A binder to a partly helical surface must bury nonpolar side chains without stranding the polar and charged groups that lie among them. The site examined here, on a bacterial type II toxin-antitoxin system RelE/ParE family toxin, posed this problem for a 121-residue nanobody. All structures and binding effects were computed with a model, and none was measured.

The target sequence was: MEKSKVLIFPSAKRDLQEIVDYINQQSSFDDVTLYDELVNSIGLLSQMPMRHPSIKNPLLRAKGYRVLVVRSYLVFYVVIGNVVQIRRILHGKRRYEFLL

The starting nanobody was: QVQLVESGGALVQPGGSLRLSCAASGFSVLFSAIRWYRQAPGKEREWVAYILGILGSPSYEDSVKGRFTISRDDARNTVYLQMNSLKPEDTAVYYCAKPKSLLNPDEIDSWGQGTQVTVSS

Residues were numbered sequentially along each chain, without an antibody numbering scheme. In the starting model, CDR1 reached the target through F31, CDR2 mainly through L52, I54 and L55, and CDR3 mainly through S101, L102 and L103. Each mutant was built on the best design so far, and its edits were kept only if predicted binding improved.

The first mutant, L103→W, enlarged a CDR3 leucine that rested against target V20, I23 and Y35. Predicted binding was impaired. The model could not place this mutant reliably, so its contacts were unknown, but the indole may have been too bulky for the space the leucine occupied.

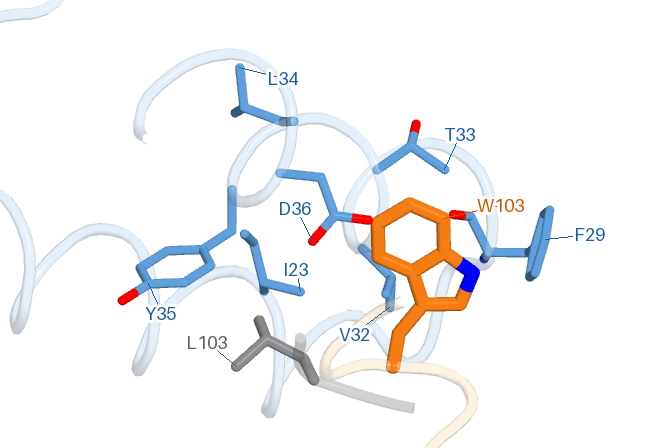
L103→W overlaid on the earlier pose near target I23, V32 and Y35, with the old side chain gray, the new one orange and target residues blue. The close-ups each come from a single predicted structure, whose polar contacts are dashed; only those that persist from model to model count as bonds in the text.

I54→L/L103→F changed the binder's isoleucine lying against target I8, L16 and V39, together with the same CDR3 leucine. The mutant was predicted to perform on par with the best design so far. Binder L54 kept the isoleucine's partners, while F103 met target V20 and Y35 but not I23. The backbone at binder G53 and L55 gained hydrogen bonds to target Y35, and L55 lost its contact with target Q17. These gains and losses may have cancelled.

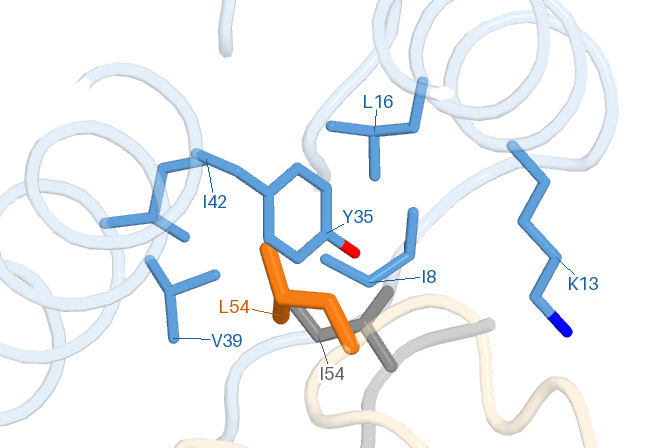
I54→L among target I8, L16, Y35 and V39.

S57→N/E107→V replaced a CDR2 serine that grazed target Q17 and a CDR3 glutamate with no persistent target contact. In the model, this mutant bound about as well as the start. Binder N57 formed a hydrogen bond to Q17, presumably through the longer reach of its amide, whereas V107 remained unengaged. The pair was not kept.

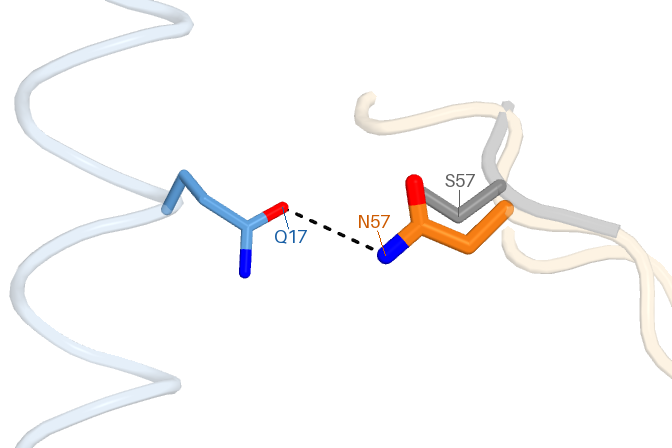
S57→N beside target Q17.

F31→V/I54→D altered the CDR1 phenylalanine covering target V6, V39, I42 and G43, and the CDR2 isoleucine against target I8, L16 and V39. The mutant behaved computationally as a severely compromised binder, with no dependable binding geometry. A smaller side chain could have left a cavity, and a carboxylate is costly to bury among hydrocarbons, but the two effects were not separated.

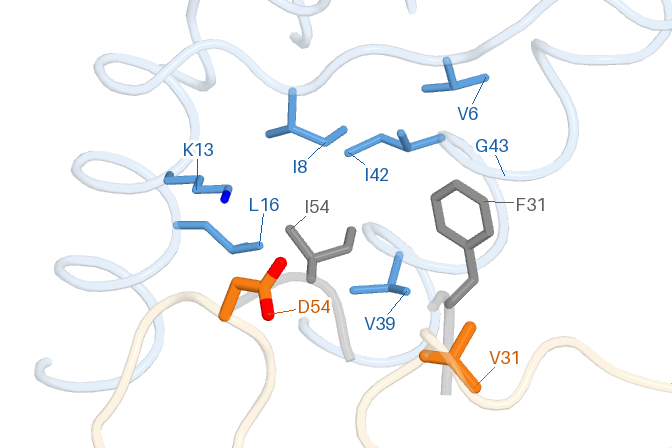
F31→V/I54→D overlaid on the earlier pose near target V6, I8, L16, V39 and I42.

I54→F/L55→F put aromatic rings in place of that isoleucine and the adjacent leucine, which touched target K13, L16 and Q17. The pair was predicted to be strongly detrimental to binding. No reliable complex emerged. Since both positions stayed nonpolar, crowding by the larger rings was a plausible cause.

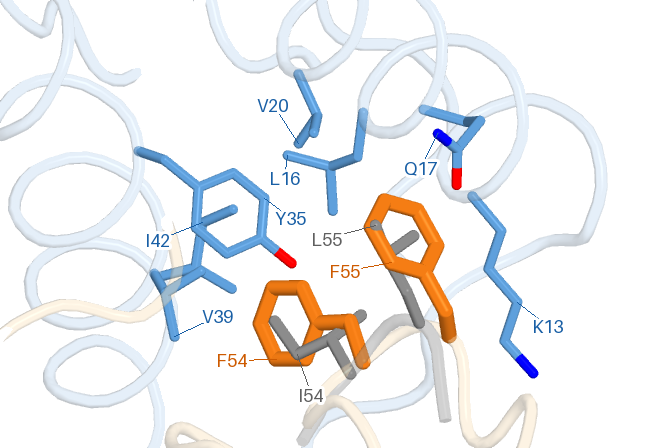
I54→F/L55→F near target K13, L16, Q17 and V39.

S101→D exchanged the CDR3 serine that formed a hydrogen bond with target D36. Modelled binding was greatly impaired, and the nanobody's placement became uncertain. The likely explanation was that a hydroxyl able to donate a hydrogen bond to D36 had become a carboxylate that repelled it.

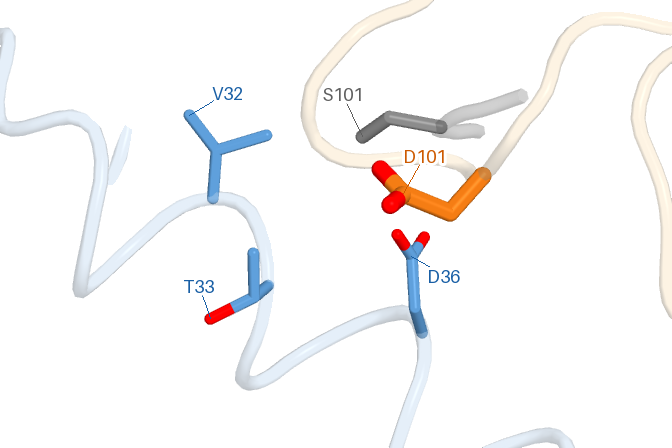
S101→D overlaid on the earlier pose near target V32, T33 and D36.

L103→D introduced an acid where the binder's leucine met target V20, I23 and Y35. This mutant was predicted to perform far worse than the best design so far. Its contacts could not be assigned. Aspartate resembles leucine in its branching, but probably lost hydration here without finding a compensating partner.

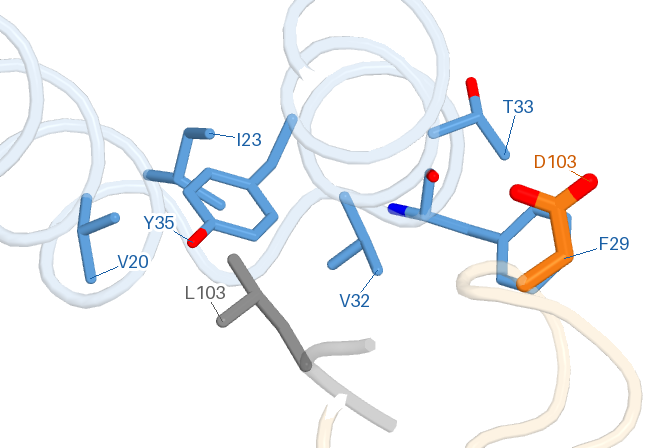
L103→D overlaid on the earlier pose near target V20, I23 and Y35.

S32→A/L102→P changed a CDR1 serine without a regular target partner and a CDR3 leucine that lay against target Y35, D36 and V39, its backbone hydrogen-bonded to D36. The mutant bound less well in the model and had no well-defined orientation. Proline lacks a backbone NH and restricts loop shape, so it may have disturbed that bond, although a contribution from the alanine could not be excluded.

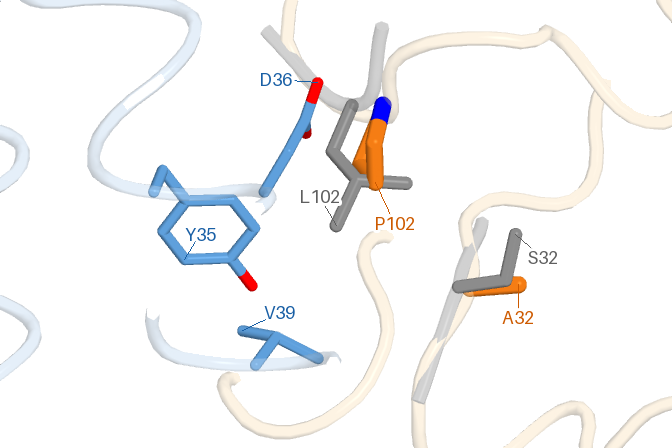
S32→A/L102→P with target Y35, D36 and V39.

L55→I/S57→N changed the branching of the binder's leucine against target K13, L16 and Q17, and again replaced the serine that brushed Q17. The mutant behaved as an improved binder in the prediction and became the best design so far. Binder I55 kept the leucine's partners and also reached target V20 and Y35, while N57 hydrogen-bonded to Q17. Because N57 had brought no net gain alongside E107→V, the isoleucine's fit may have mattered, but neither edit was tested alone.

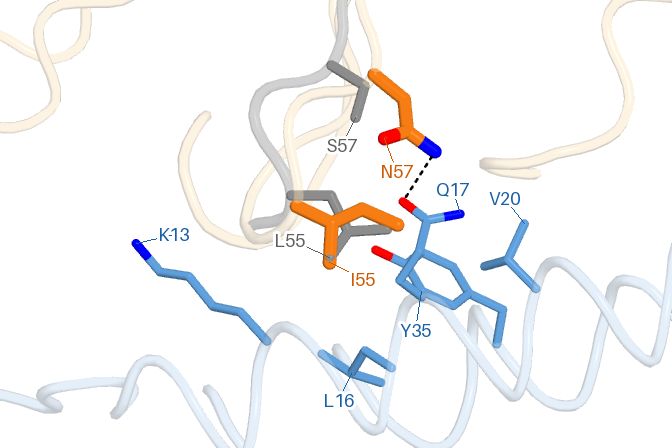
L55→I/S57→N with target K13, L16, Q17, V20 and Y35.

On this background, L52→V/N104→Y shortened the CDR2 leucine touching target Y35 and enlarged a CDR3 asparagine in marginal contact with target V32. The combination was expected to be highly detrimental to binding, and it yielded no trustworthy structure of the complex. The valine may have fallen short of Y35, the new ring may have fitted poorly, or both.

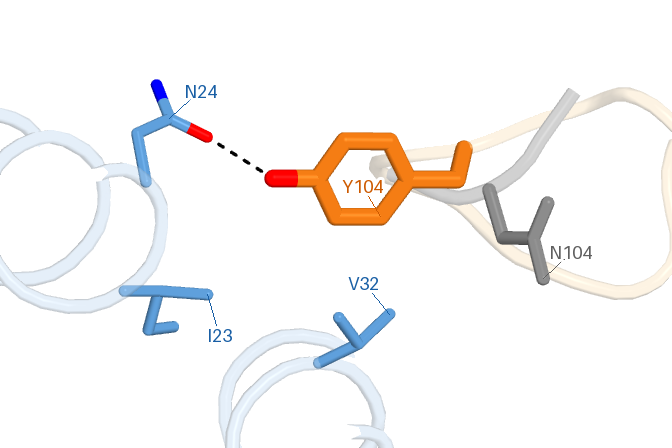
N104→Y near target I23, N24 and V32.

N57→F removed the binder's recently acquired amide, which hydrogen-bonded to target Q17. Computed binding was impaired. The phenylalanine found no lasting target contact, which suggested that this position benefited more from a polar partner for Q17 than from added nonpolar surface.

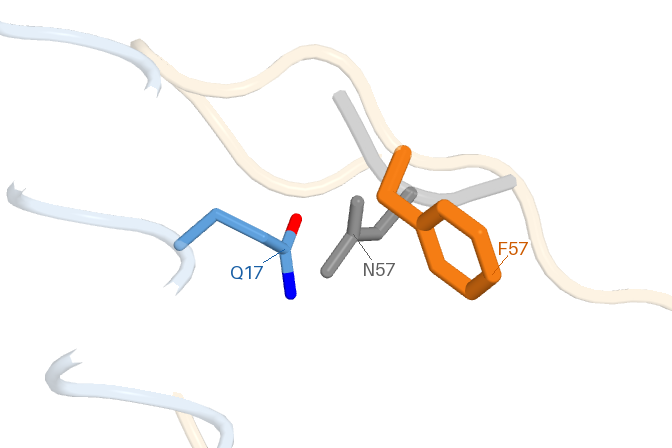
N57→F beside target Q17.

N104→R lengthened the binder's asparagine that only skimmed target V32. The mutant was predicted to outperform the best design so far, and the edit was carried forward. The arginine packed against V32, probably because its long aliphatic segment could cover the valine while its charged end stayed hydrated.

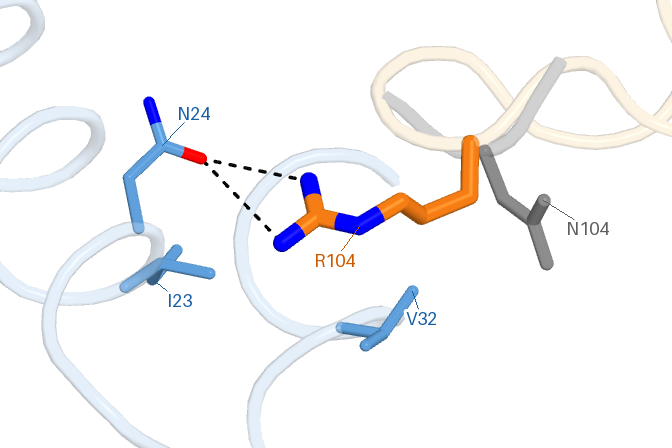
N104→R near target I23, N24 and V32.

F31→K/L103→V replaced the binder's ring over target V6, V39, I42 and G43 and shortened its leucine against target V20, I23 and Y35. In the model, this mutant bound far worse and could not be positioned with confidence. A charge on a nonpolar patch and reduced reach from CDR3 were both plausible penalties.

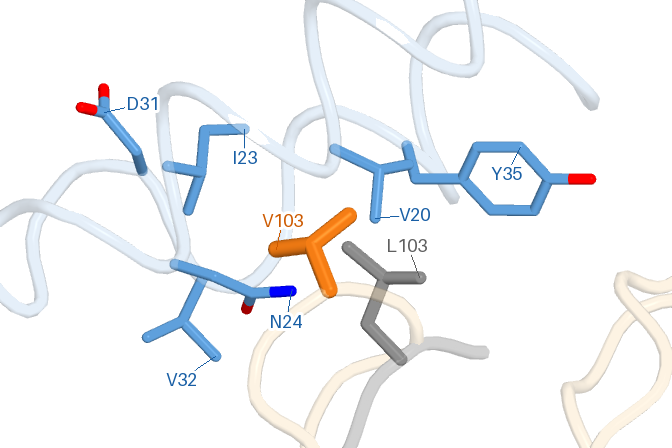
L103→V near target V20, I23, V32 and Y35.

V29→I added a methylene to a CDR1 residue that made no consistent target contact. The mutant behaved as a binder of equivalent predicted strength, and valine was retained. The isoleucine likewise stayed out of the interface, which probably explained the indifference.

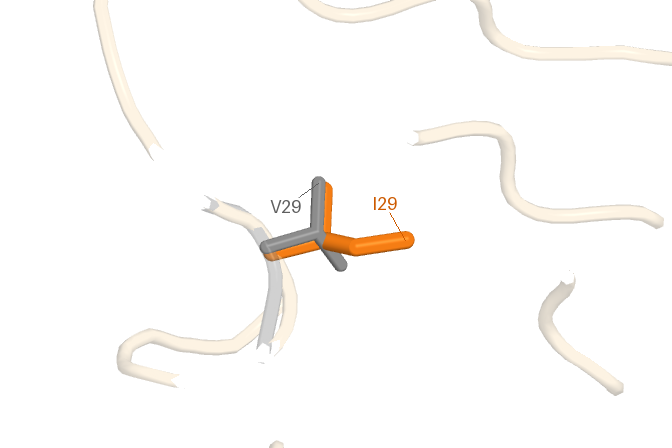
V29→I, with no target residue close enough to be drawn.

G53→V/P58→T changed two CDR2 residues, neither in sustained contact with the target. The pair was predicted to be beneficial for binding, and both edits were kept. Neither new side chain engaged the target. Elsewhere, binder L103 gained contact with target V32, and framework R72 came close to target K13, a nominally unfavorable meeting of like charges. The contacts did not clearly explain the gain, although replacing glycine and proline could have altered the loop's preferred shape.

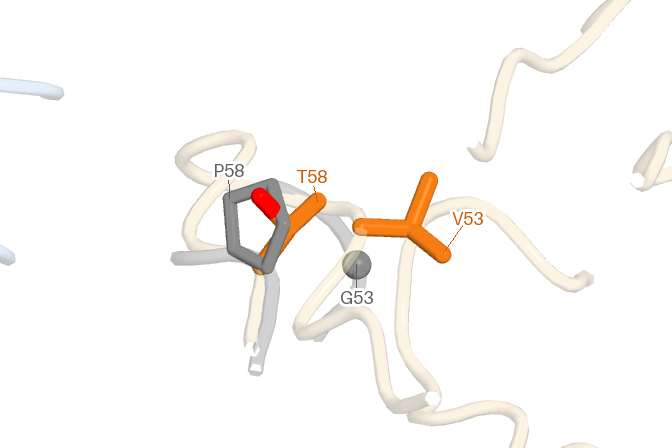
G53→V/P58→T, with no target residue close enough to be drawn.

R104→W substituted an indole for the binder's arginine resting on target V32. Predicted binding was severely impaired. The tryptophan still touched V32 and also reached target S27, so the contacts alone did not account for the loss. The arginine's charge or flexibility may have been important.

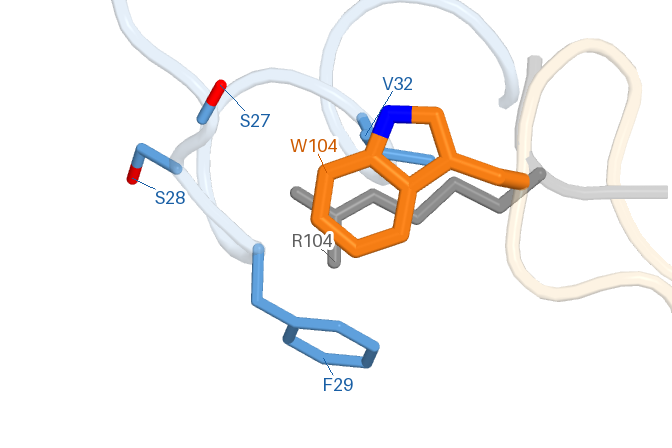
R104→W near target S27, S28, F29 and V32.

K100→V/R104→K replaced a CDR3 lysine that lightly touched target D36 and the same arginine against target V32. The mutant was predicted to perform worse than the best design so far. Binder V100 had no stable partner, K104 met target F29 and V32, and binder L103 lost its contact with V32. Either removing a positive charge near D36 or exchanging the guanidinium for an amine could have been responsible.

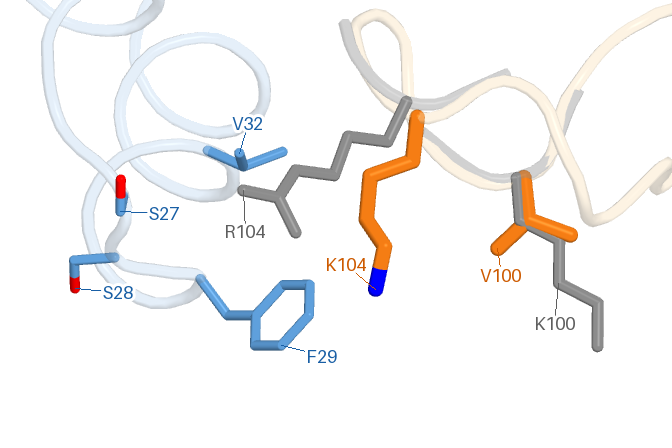
K100→V/R104→K with target S27, S28, F29 and V32.

F31→Q/L103→N placed amides where the binder's phenylalanine covered target V6, V39, I42 and G43 and its leucine now touched target I23, V32 and Y35. Modelled binding was much weaker, and no credible arrangement of the complex was obtained. Even without a charge, polar side chains appeared unsuited to at least one of these patches.

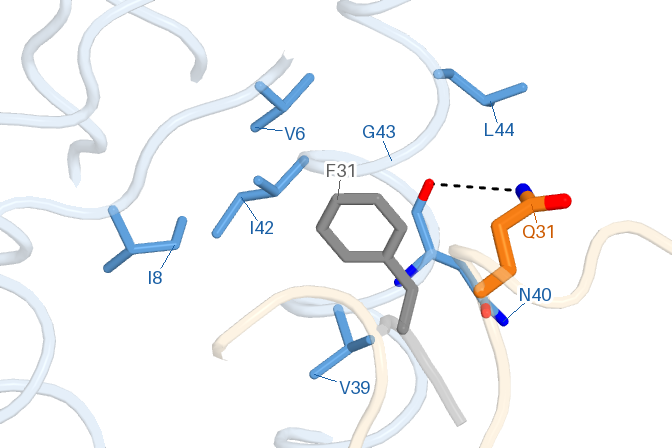
F31→Q near target V6, V39, I42 and G43.

I55→L/L103→F restored leucine at the CDR2 position then touching target K13, L16 and Q17, and enlarged the CDR3 leucine against target I23, V32 and Y35. The mutant behaved as a heavily compromised binder in the prediction. Binder L55 kept the same partners, whereas F103 traded target I23 for V20. Phenylalanine had been tolerated earlier alongside I54→L, so the loss may have reflected the reversal at position 55 or a fit that depended on the surrounding residues.

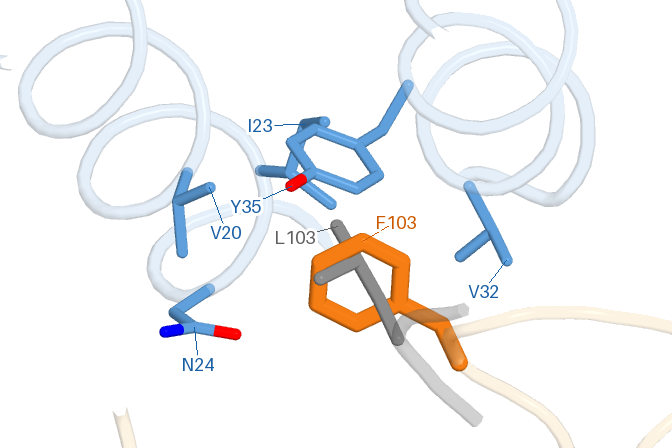
L103→F near target V20, I23, V32 and Y35.

The best design overall carried G53→V/L55→I/S57→N/P58→T/N104→R. It was predicted to bind far better than the start, with a confidently modelled interface.

Its sequence was: QVQLVESGGALVQPGGSLRLSCAASGFSVLFSAIRWYRQAPGKEREWVAYILVIIGNTSYEDSVKGRFTISRDDARNTVYLQMNSLKPEDTAVYYCAKPKSLLRPDEIDSWGQGTQVTVSS

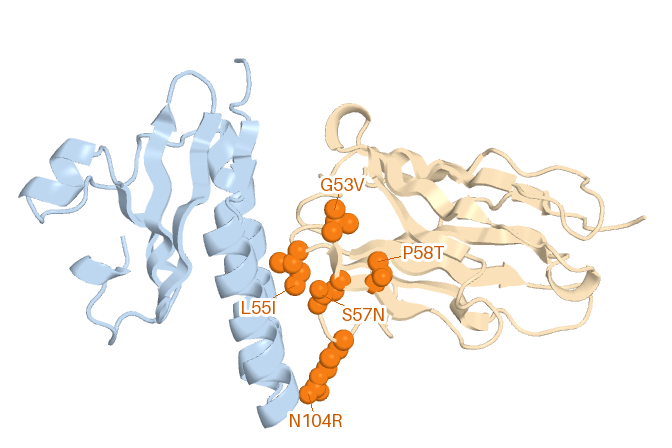
The final complex, with the target pale blue, the binder pale orange and the side chains that differ from the start shown as orange spheres.

Taken together, the predictions favored a closely fitted nonpolar core. Binder F31 supplied an aromatic ring over target V6, V39, I42 and G43. Medium-sized aliphatic side chains carried the rest: binder L52 against target Y35, I54 against I8 and L16, I55 against K13, L16 and Q17, L102 against Y35, D36 and V39, and L103 against I23, V32 and Y35. Around this core, the preferred design offered hydrogen bonds to target D36 from S101 and the L102 backbone, an amide at position 57 for target Q17, and an arginine at position 104 beside target V32. Binder V53 and T58 were favored as a pair despite lacking direct contacts.

The predictions argued most directly against an acid at binder position 101 or 103, tryptophan at 103 or 104, and phenylalanine at 57. Paired edits, which were less conclusive about individual positions, also discouraged shrinking the core residues or making them polar, placing rings at both 54 and 55, and introducing proline at 102.